Client: The target is a helix-hairpin-helix domain-containing protein from Verrucomicrobiaceae, possibly just one domain of it.

Target sequence: MIVTGESALYHRQPAEQAGPGRIDINFGSQQELESLPGIGPVLAKAIMAARPFSSVEDLVRVRGVGSTQVEKLRPLIKAGRGRRSVDLR

Starting antibody Fv, with each chain numbered sequentially: VH: EVQLVQSGAEVKKPGESLRISCKGSGYTFTLYKTEWVRQMPGKGLEWMGDIFSELGLTNYSPSFQGHVTISADKSISTAYLQWSSLKASDTAMYYCARFPLEGGIGLDYWGQGTLVTVSS VL: DIVMTQTPLSLPVTPGEPASISCKSSQSVTLKDDGDSPITWYLQKPGQSPQLLIYWADIRASGVPDRFSGSGSGTDFTLKISRVEAEDVGVYYCQNFRTHSATFGQGTKLEIK

The predicted pose of the binder on its target:
């Protein structure tokens, strides 16, 4: 929905995953976050609003995400800045 | 054309209440956080807090927790910064700014600022 | 909280010369998985609102001239201007987004001498 040229920031699509990759909690779309076990639409939006995360453990800052849930999610997620086309050069 | 337009300058006395506003246009307001930044006369920028209006989620700097209230009315794409009891030390320029939730880290568009003067 | 310390606080520069501004954090702000740092730089020109220059430590915002560059990791970050122009005067701020508190450095005033 974001119109190109309206933001001073670089807007990227989440990186394409080649097979079972980890979802970046700092960059992944709402729909990608909703694919995670126990993450519904409200919680996915709450995760996005709490960005950025310094690590996957930092997800505990989000109300509704506990340390037990973070451990279940750990193999499925990472905390980075996503992938940009300029980064592929 | 993304714009954040803030309410006009205010002259107040200590102990009075005040609510200032920041209206976003040219973008989907509920897809962004709105952040408030204080700049005291001759001083640097201080982050005060933010709101994600879609869920009503707020965060406050510890320096401002309990002193100000951040709110929003998403039906009119407007965020608010509010004091129940102003102090002379609240004299400052107050900016709102937009934070994108996808792809970036930074305040990409800023309001023009609202000057608040609190004096006896 | 993470404290951001900028040096110098005042930076007089001859036009056409390079400038370098340091921003140091009290603890590492680099993300564990990708080594990226949520450090953002702004310029506030006299009488204006701040404007975004650099985000993610080293990415220029749209419309920012390529004489501006950012670098750094861990606790040490640098904004460089390869050739200072008169329009570059103002106060430069770094900002850390790592702890969701969005802490600013105290600012560096760049002036033409």

Where does the antibody sit?

Consultant: The heavy chain covers the target's helix around Lys45 to Ala49 and touches its N-terminal segment. The light chain shares that segment and reaches Pro52 to Ser55, Arg61 and the basic stretch from Lys78 to Arg84. All structures and binding effects here are computed, not measured.

Client: What does phenylalanine in place of light His100 do?

Consultant: Predicted binding is unchanged. This CDR-L3 histidine lies against the target's Arg61 and hydrogen-bonds to it. Phenylalanine keeps only the packing, while polar contacts appear elsewhere, so that bond seems dispensable. The starting design remains our template, the best design so far.

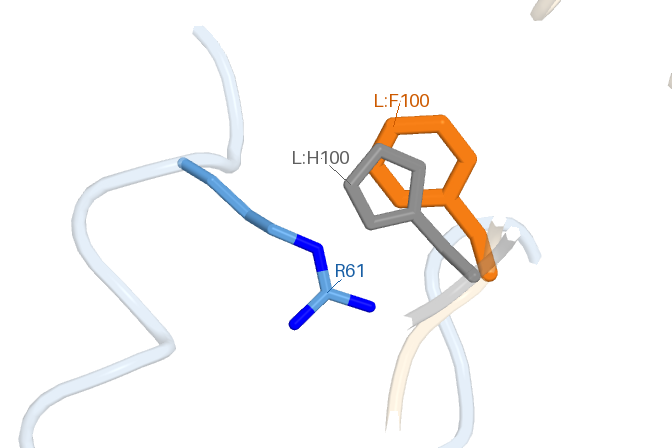
Phenylalanine in place of light His100 beside Arg61, with the old side chain gray, the new one orange and target residues blue. These views use one predicted model apiece and draw its polar contacts as dashes; the discussion ignores those that don't recur across predictions.

Client: And arginine in place of heavy Tyr109?

Consultant: It is predicted to be tolerated, though not adopted. The CDR-H3 tyrosine rests on the target's Glu6 and Ser7 and bonds to the Glu6 backbone. Arginine makes no lasting contact, suggesting that those interactions contribute little.

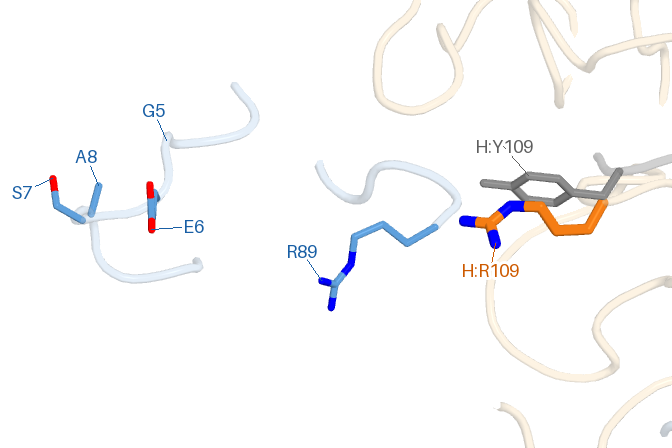
Arginine in place of heavy Tyr109, with target residues Gly5 to Ala8 and Arg89.

Client: What about aspartate in place of heavy Glu54?

Consultant: That mutant ranks better and becomes the template. Either acid in this CDR-H2 position packs against the target's Lys45 and forms a salt bridge with it, so the contacts don't explain the gain. Perhaps the shorter side chain gives up less flexibility on pairing.

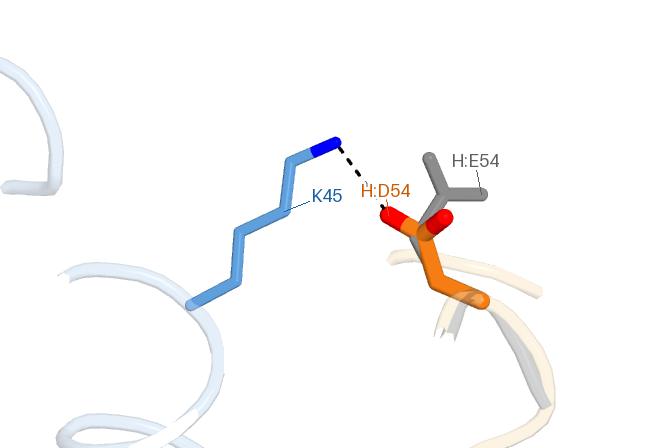
Aspartate in place of heavy Glu54, with the target's Lys45.

Client: Suppose we put proline in place of heavy Arg98 and serine in place of heavy Gly103.

Consultant: Predicted binding is reduced, so neither is kept. Proline loses the arginine's hydrogen bond to the target's Glu6 backbone. Serine meets the target's Leu88, where glycine only grazes Tyr10 and Phe27. The antibody shifts, and heavy Ile105 leaves the target's Pro52. Either substitution could reshape CDR-H3, since both restrict the backbone.

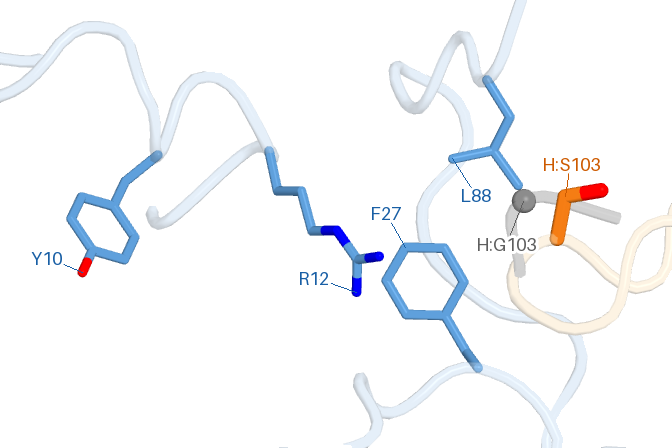
Serine in place of heavy Gly103, with the target's Tyr10, Arg12, Phe27 and Leu88.

Client: How about asparagine in place of light Asp33, with valine in place of light Ile59?

Consultant: The pair is predicted to be damaging, and the template stands. In CDR-L1, aspartate lies against the target's Lys78 and bonds to the Ala79 backbone, while neutral asparagine hardly reaches them. In CDR-L2, the smaller valine gives up most of isoleucine's contact with the target's Arg81 and Arg84. Either loss could loosen the hold on this basic stretch.

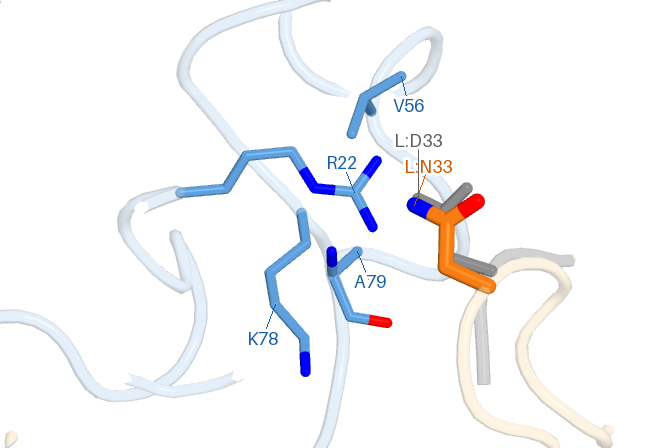
Asparagine in place of light Asp33, with the target's Val56, Lys78 and Ala79.

Client: What happens with phenylalanine in place of heavy Leu55?

Consultant: It ranks far worse and is dropped. The CDR-H2 leucine fits against Lys45 and Ala46 on the target's helix. The mutant has no reliable predicted placement, so I can only infer that a bulky, rigid ring fits this spot poorly.

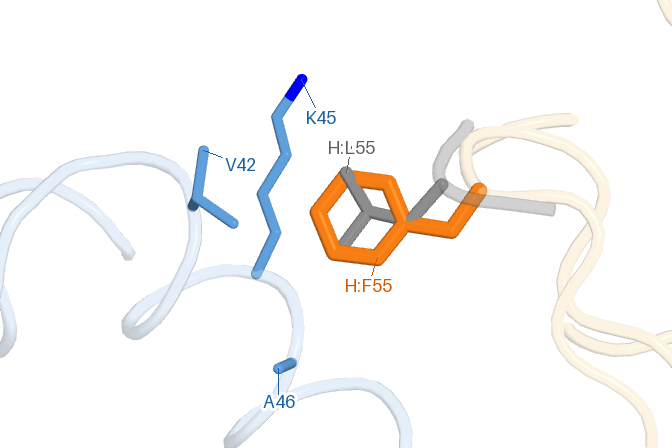
Phenylalanine in place of heavy Leu55, with the target's Val42, Lys45 and Ala46.

Client: And valine in place of heavy Leu55, together with glycine in place of heavy Leu57?

Consultant: This is predicted to diminish binding sharply, so both leucines stay. Valine still reaches the target's Lys45, but neither new residue covers Ala46. Heavy Leu101 also loses the target's Ala49, and new hydrogen bonds to the target's backbone fail to compensate. The helix probably needs hydrophobic cover of the proper size, though the two effects can't be separated.

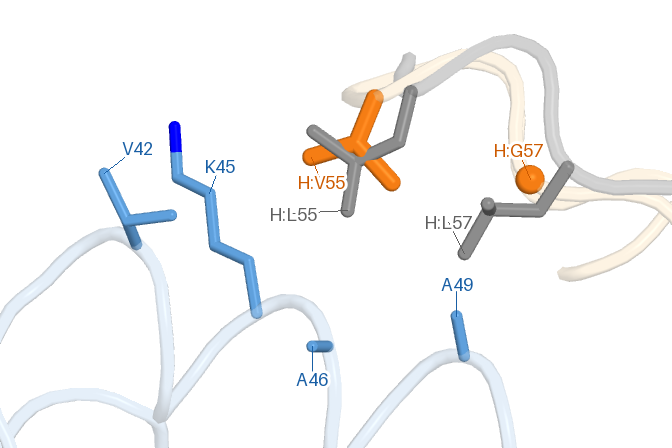
Valine in place of heavy Leu55 and glycine in place of heavy Leu57, with the target's Val42, Lys45, Ala46 and Ala49.

Client: What of lysine in place of heavy Leu31, plus arginine in place of light Asp58?

Consultant: The mutant ranks about level, leaving the template as it is. Heavy position 31, in CDR-H1, has no stable contact either way. The charge reversal in CDR-L2 removes a salt bridge to the target's Arg81, and the antibody shifts. That bridge may be expendable because light Asp36 also pairs with Arg81.

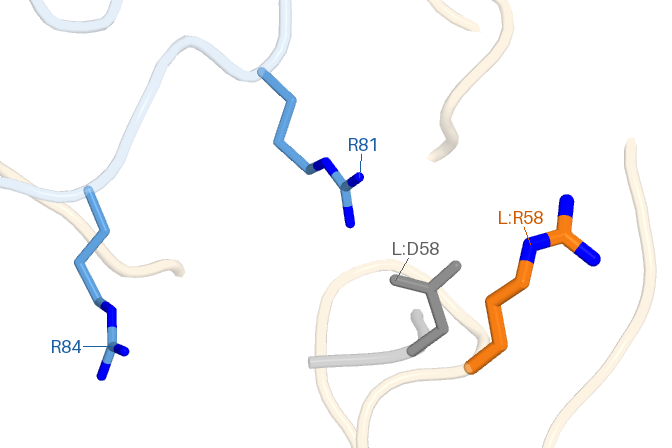
Arginine in place of light Asp58, with the target's Arg81 and Arg84.

Client: Does arginine in place of light Ile59 matter?

Consultant: Predicted binding stays much the same, and isoleucine is retained. Arginine preserves the packing on the target's Arg81 and Arg84 and adds hydrogen bonds to the backbone of Gly82 and Arg83. It also brings positive charge close to Arg81, which may cancel the benefit.

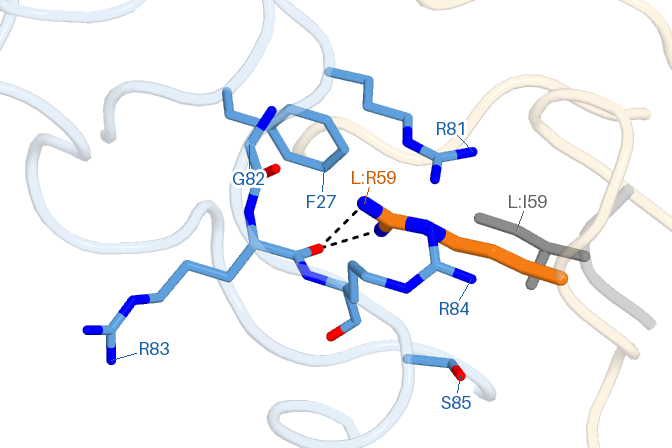
Arginine in place of light Ile59, with the target's Phe27 and Arg81 to Ser85.

Client: And isoleucine in place of heavy Leu101?

Consultant: The substitution is predicted to be tolerated, but isn't carried forward. Both isomers at this CDR-H3 position cover the target's Met48 and Ala49 and make a backbone hydrogen bond to Arg51. This hydrophobic patch appears to accept either branching pattern.

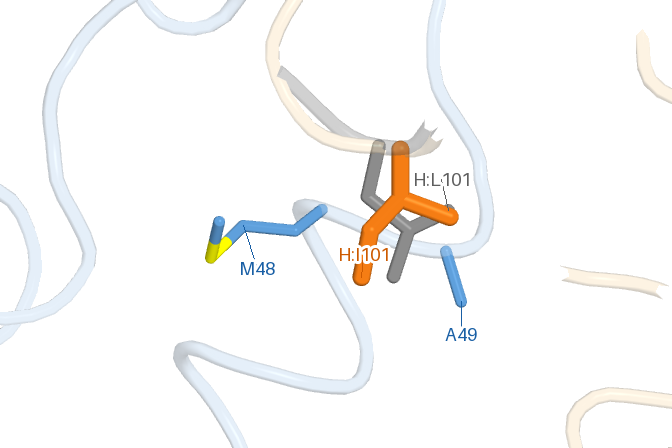
Isoleucine in place of heavy Leu101, with the target's Met48 and Ala49.

Client: What about tryptophan in place of heavy Tyr32, with leucine in place of light Phe97?

Consultant: That ranks worse, so we keep the template. Neither ring at heavy position 32 engages the target consistently. In CDR-L3, phenylalanine lies on the target's Pro52, which leucine scarcely reaches. The antibody shifts and heavy Ile105 loses Pro52 too. Aromatic rings pack well on proline, so uncovering it is a plausible cause, though tryptophan may contribute.

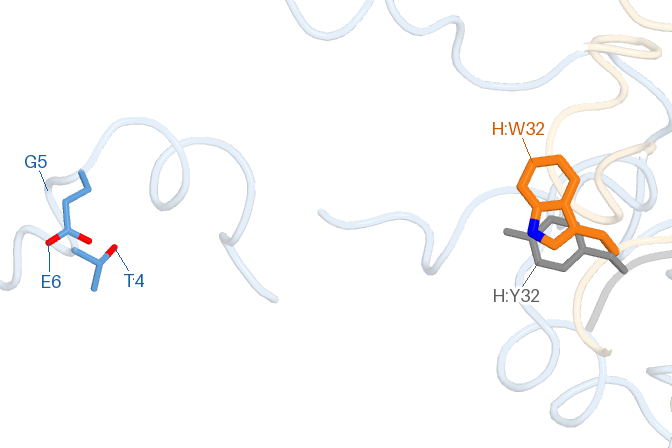
Tryptophan in place of heavy Tyr32, with the target's Thr4, Gly5 and Glu6.

Client: How does phenylalanine in place of heavy Asp54 fare, alongside asparagine in place of heavy Asp108?

Consultant: Predicted binding is greatly reduced, and both are discarded. Phenylalanine touches the target's Lys45 but cannot form the salt bridge. In CDR-H3, asparagine trades the aspartate's contacts with the target's Ser7 and Leu9 for Leu88 as the antibody shifts toward the target's C-terminal tail. Leaving Lys45 unpaired probably hurts, but this mutant doesn't isolate that effect.

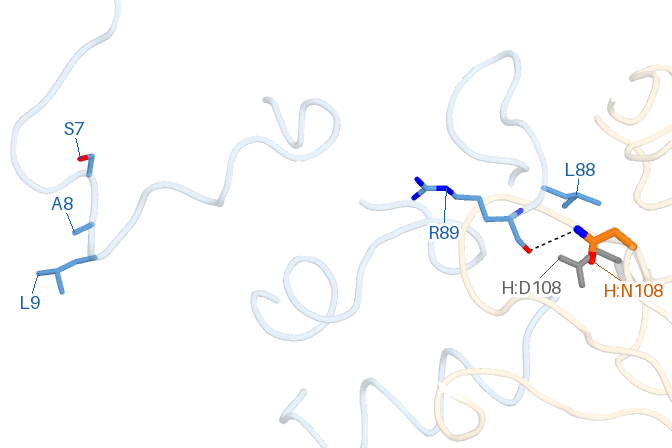
Asparagine in place of heavy Asp108, with the target's Ser7 to Leu9, Leu88 and Arg89.

Client: And lysine in place of heavy Gly104, with proline in place of light Thr99?

Consultant: Together they are predicted to be advantageous, and both enter the template. The CDR-H3 glycine only brushes the target's Leu9, and lysine finds no steady partner. In CDR-L3, proline packs on the target's Pro52 and Arg61, where threonine has no firm contact. It may also stiffen the loop, though the credit belongs to the pair. The antibody shifts and loses contacts with the target's Glu6 and Leu9, again suggesting that this segment matters little.

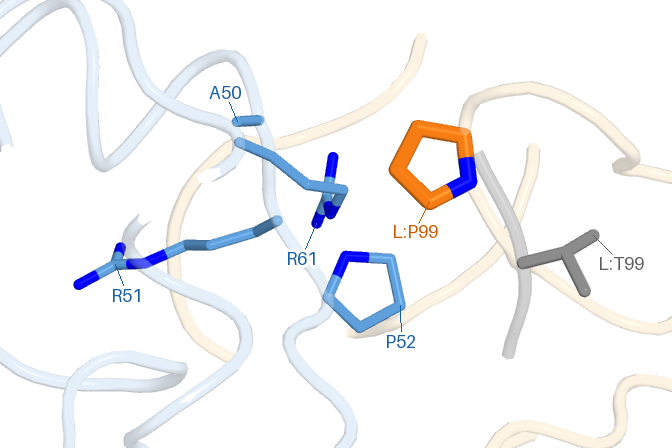
Proline in place of light Thr99, with the old binder laid onto the new pose and the target's Ala50 to Pro52 and Arg61.

Client: What does arginine in place of heavy Glu102 do?

Consultant: It is predicted to boost binding, giving a new template. The CDR-H3 glutamate lies against the target's Ser29 and Met48. Arginine runs along Phe27, Gly28 and Ser29, bonds to the Phe27 backbone and forms a salt bridge with Glu32. An acid is probably a poor match for this neighborhood.

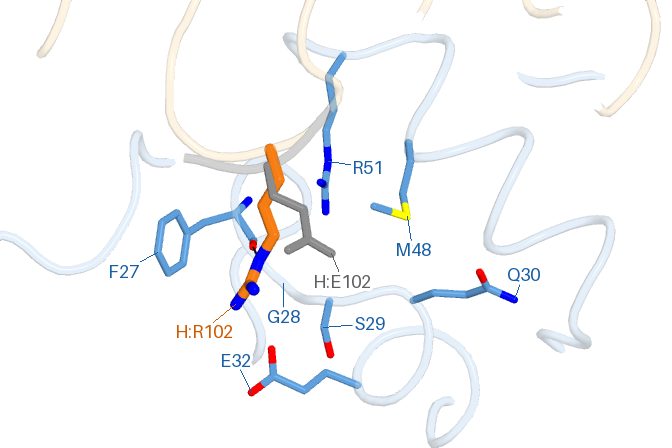
Arginine in place of heavy Glu102, with the target's Phe27 to Gln30, Glu32 and Met48.

Client: And histidine in place of heavy Arg102?

Consultant: Predicted binding is essentially unchanged, so arginine stays. Histidine gives up the target's Phe27 to Ser29 and Glu32, instead touching Leu88 and bonding to the Arg89 backbone. The salt bridge therefore looks replaceable. These new contacts may compensate, or removing glutamate may be what counts.

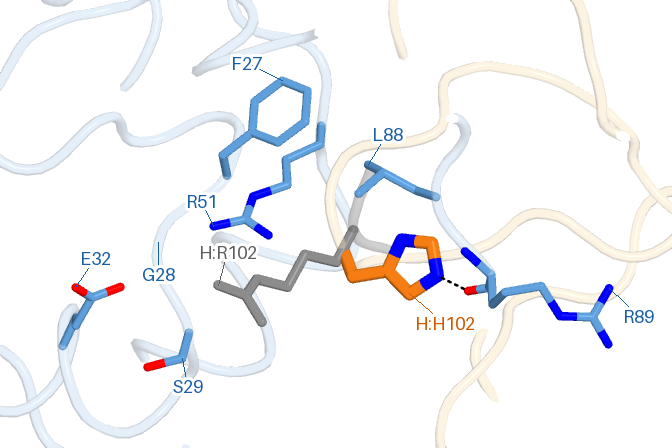
Histidine in place of heavy Arg102, with the target's Phe27 to Ser29, Glu32, Leu88 and Arg89.

Client: Which design is best overall?

Consultant: The one carrying heavy Asp54, Arg102 and Lys104 with light Pro99. It ranks far better than the start, and its interface is confidently predicted.

Its sequence is: VH: EVQLVQSGAEVKKPGESLRISCKGSGYTFTLYKTEWVRQMPGKGLEWMGDIFSDLGLTNYSPSFQGHVTISADKSISTAYLQWSSLKASDTAMYYCARFPLRGKIGLDYWGQGTLVTVSS VL: DIVMTQTPLSLPVTPGEPASISCKSSQSVTLKDDGDSPITWYLQKPGQSPQLLIYWADIRASGVPDRFSGSGSGTDFTLKISRVEAEDVGVYYCQNFRPHSATFGQGTKLEIK

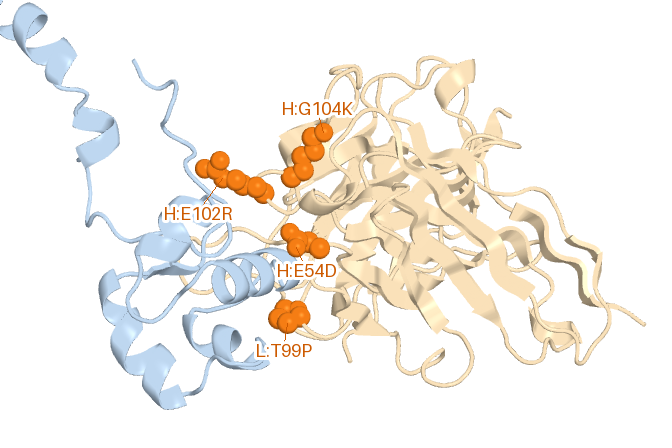
The whole final complex, with the target pale blue, the binder pale orange and side chains that differ from the start as orange spheres.

Client: So what does this target want from a binder?

Consultant: On its helix, the predictions favor an acid facing Lys45, preferably aspartate at heavy 54, and medium-sized aliphatic cover: leucines at heavy 55 and 57, and leucine or isoleucine at heavy 101. Heavy 102 does better with arginine or histidine than with glutamate.

Around the target's Pro52 and Arg61, they favor light Phe97, heavy Ile105 and light Pro99, the last seen only alongside heavy Lys104. Along Lys78 to Arg81, they favor keeping light Asp33 and a side chain larger than valine at light 59, though that evidence also comes from paired substitutions.

Contacts with the target's N-terminal segment appear optional. The changes to avoid, on these predictions, are a ring at heavy 55, trimming both CDR-H2 leucines and, less certainly, leaving Lys45 unpaired, uncovering Pro52 or constraining CDR-H3 at positions 98 and 103.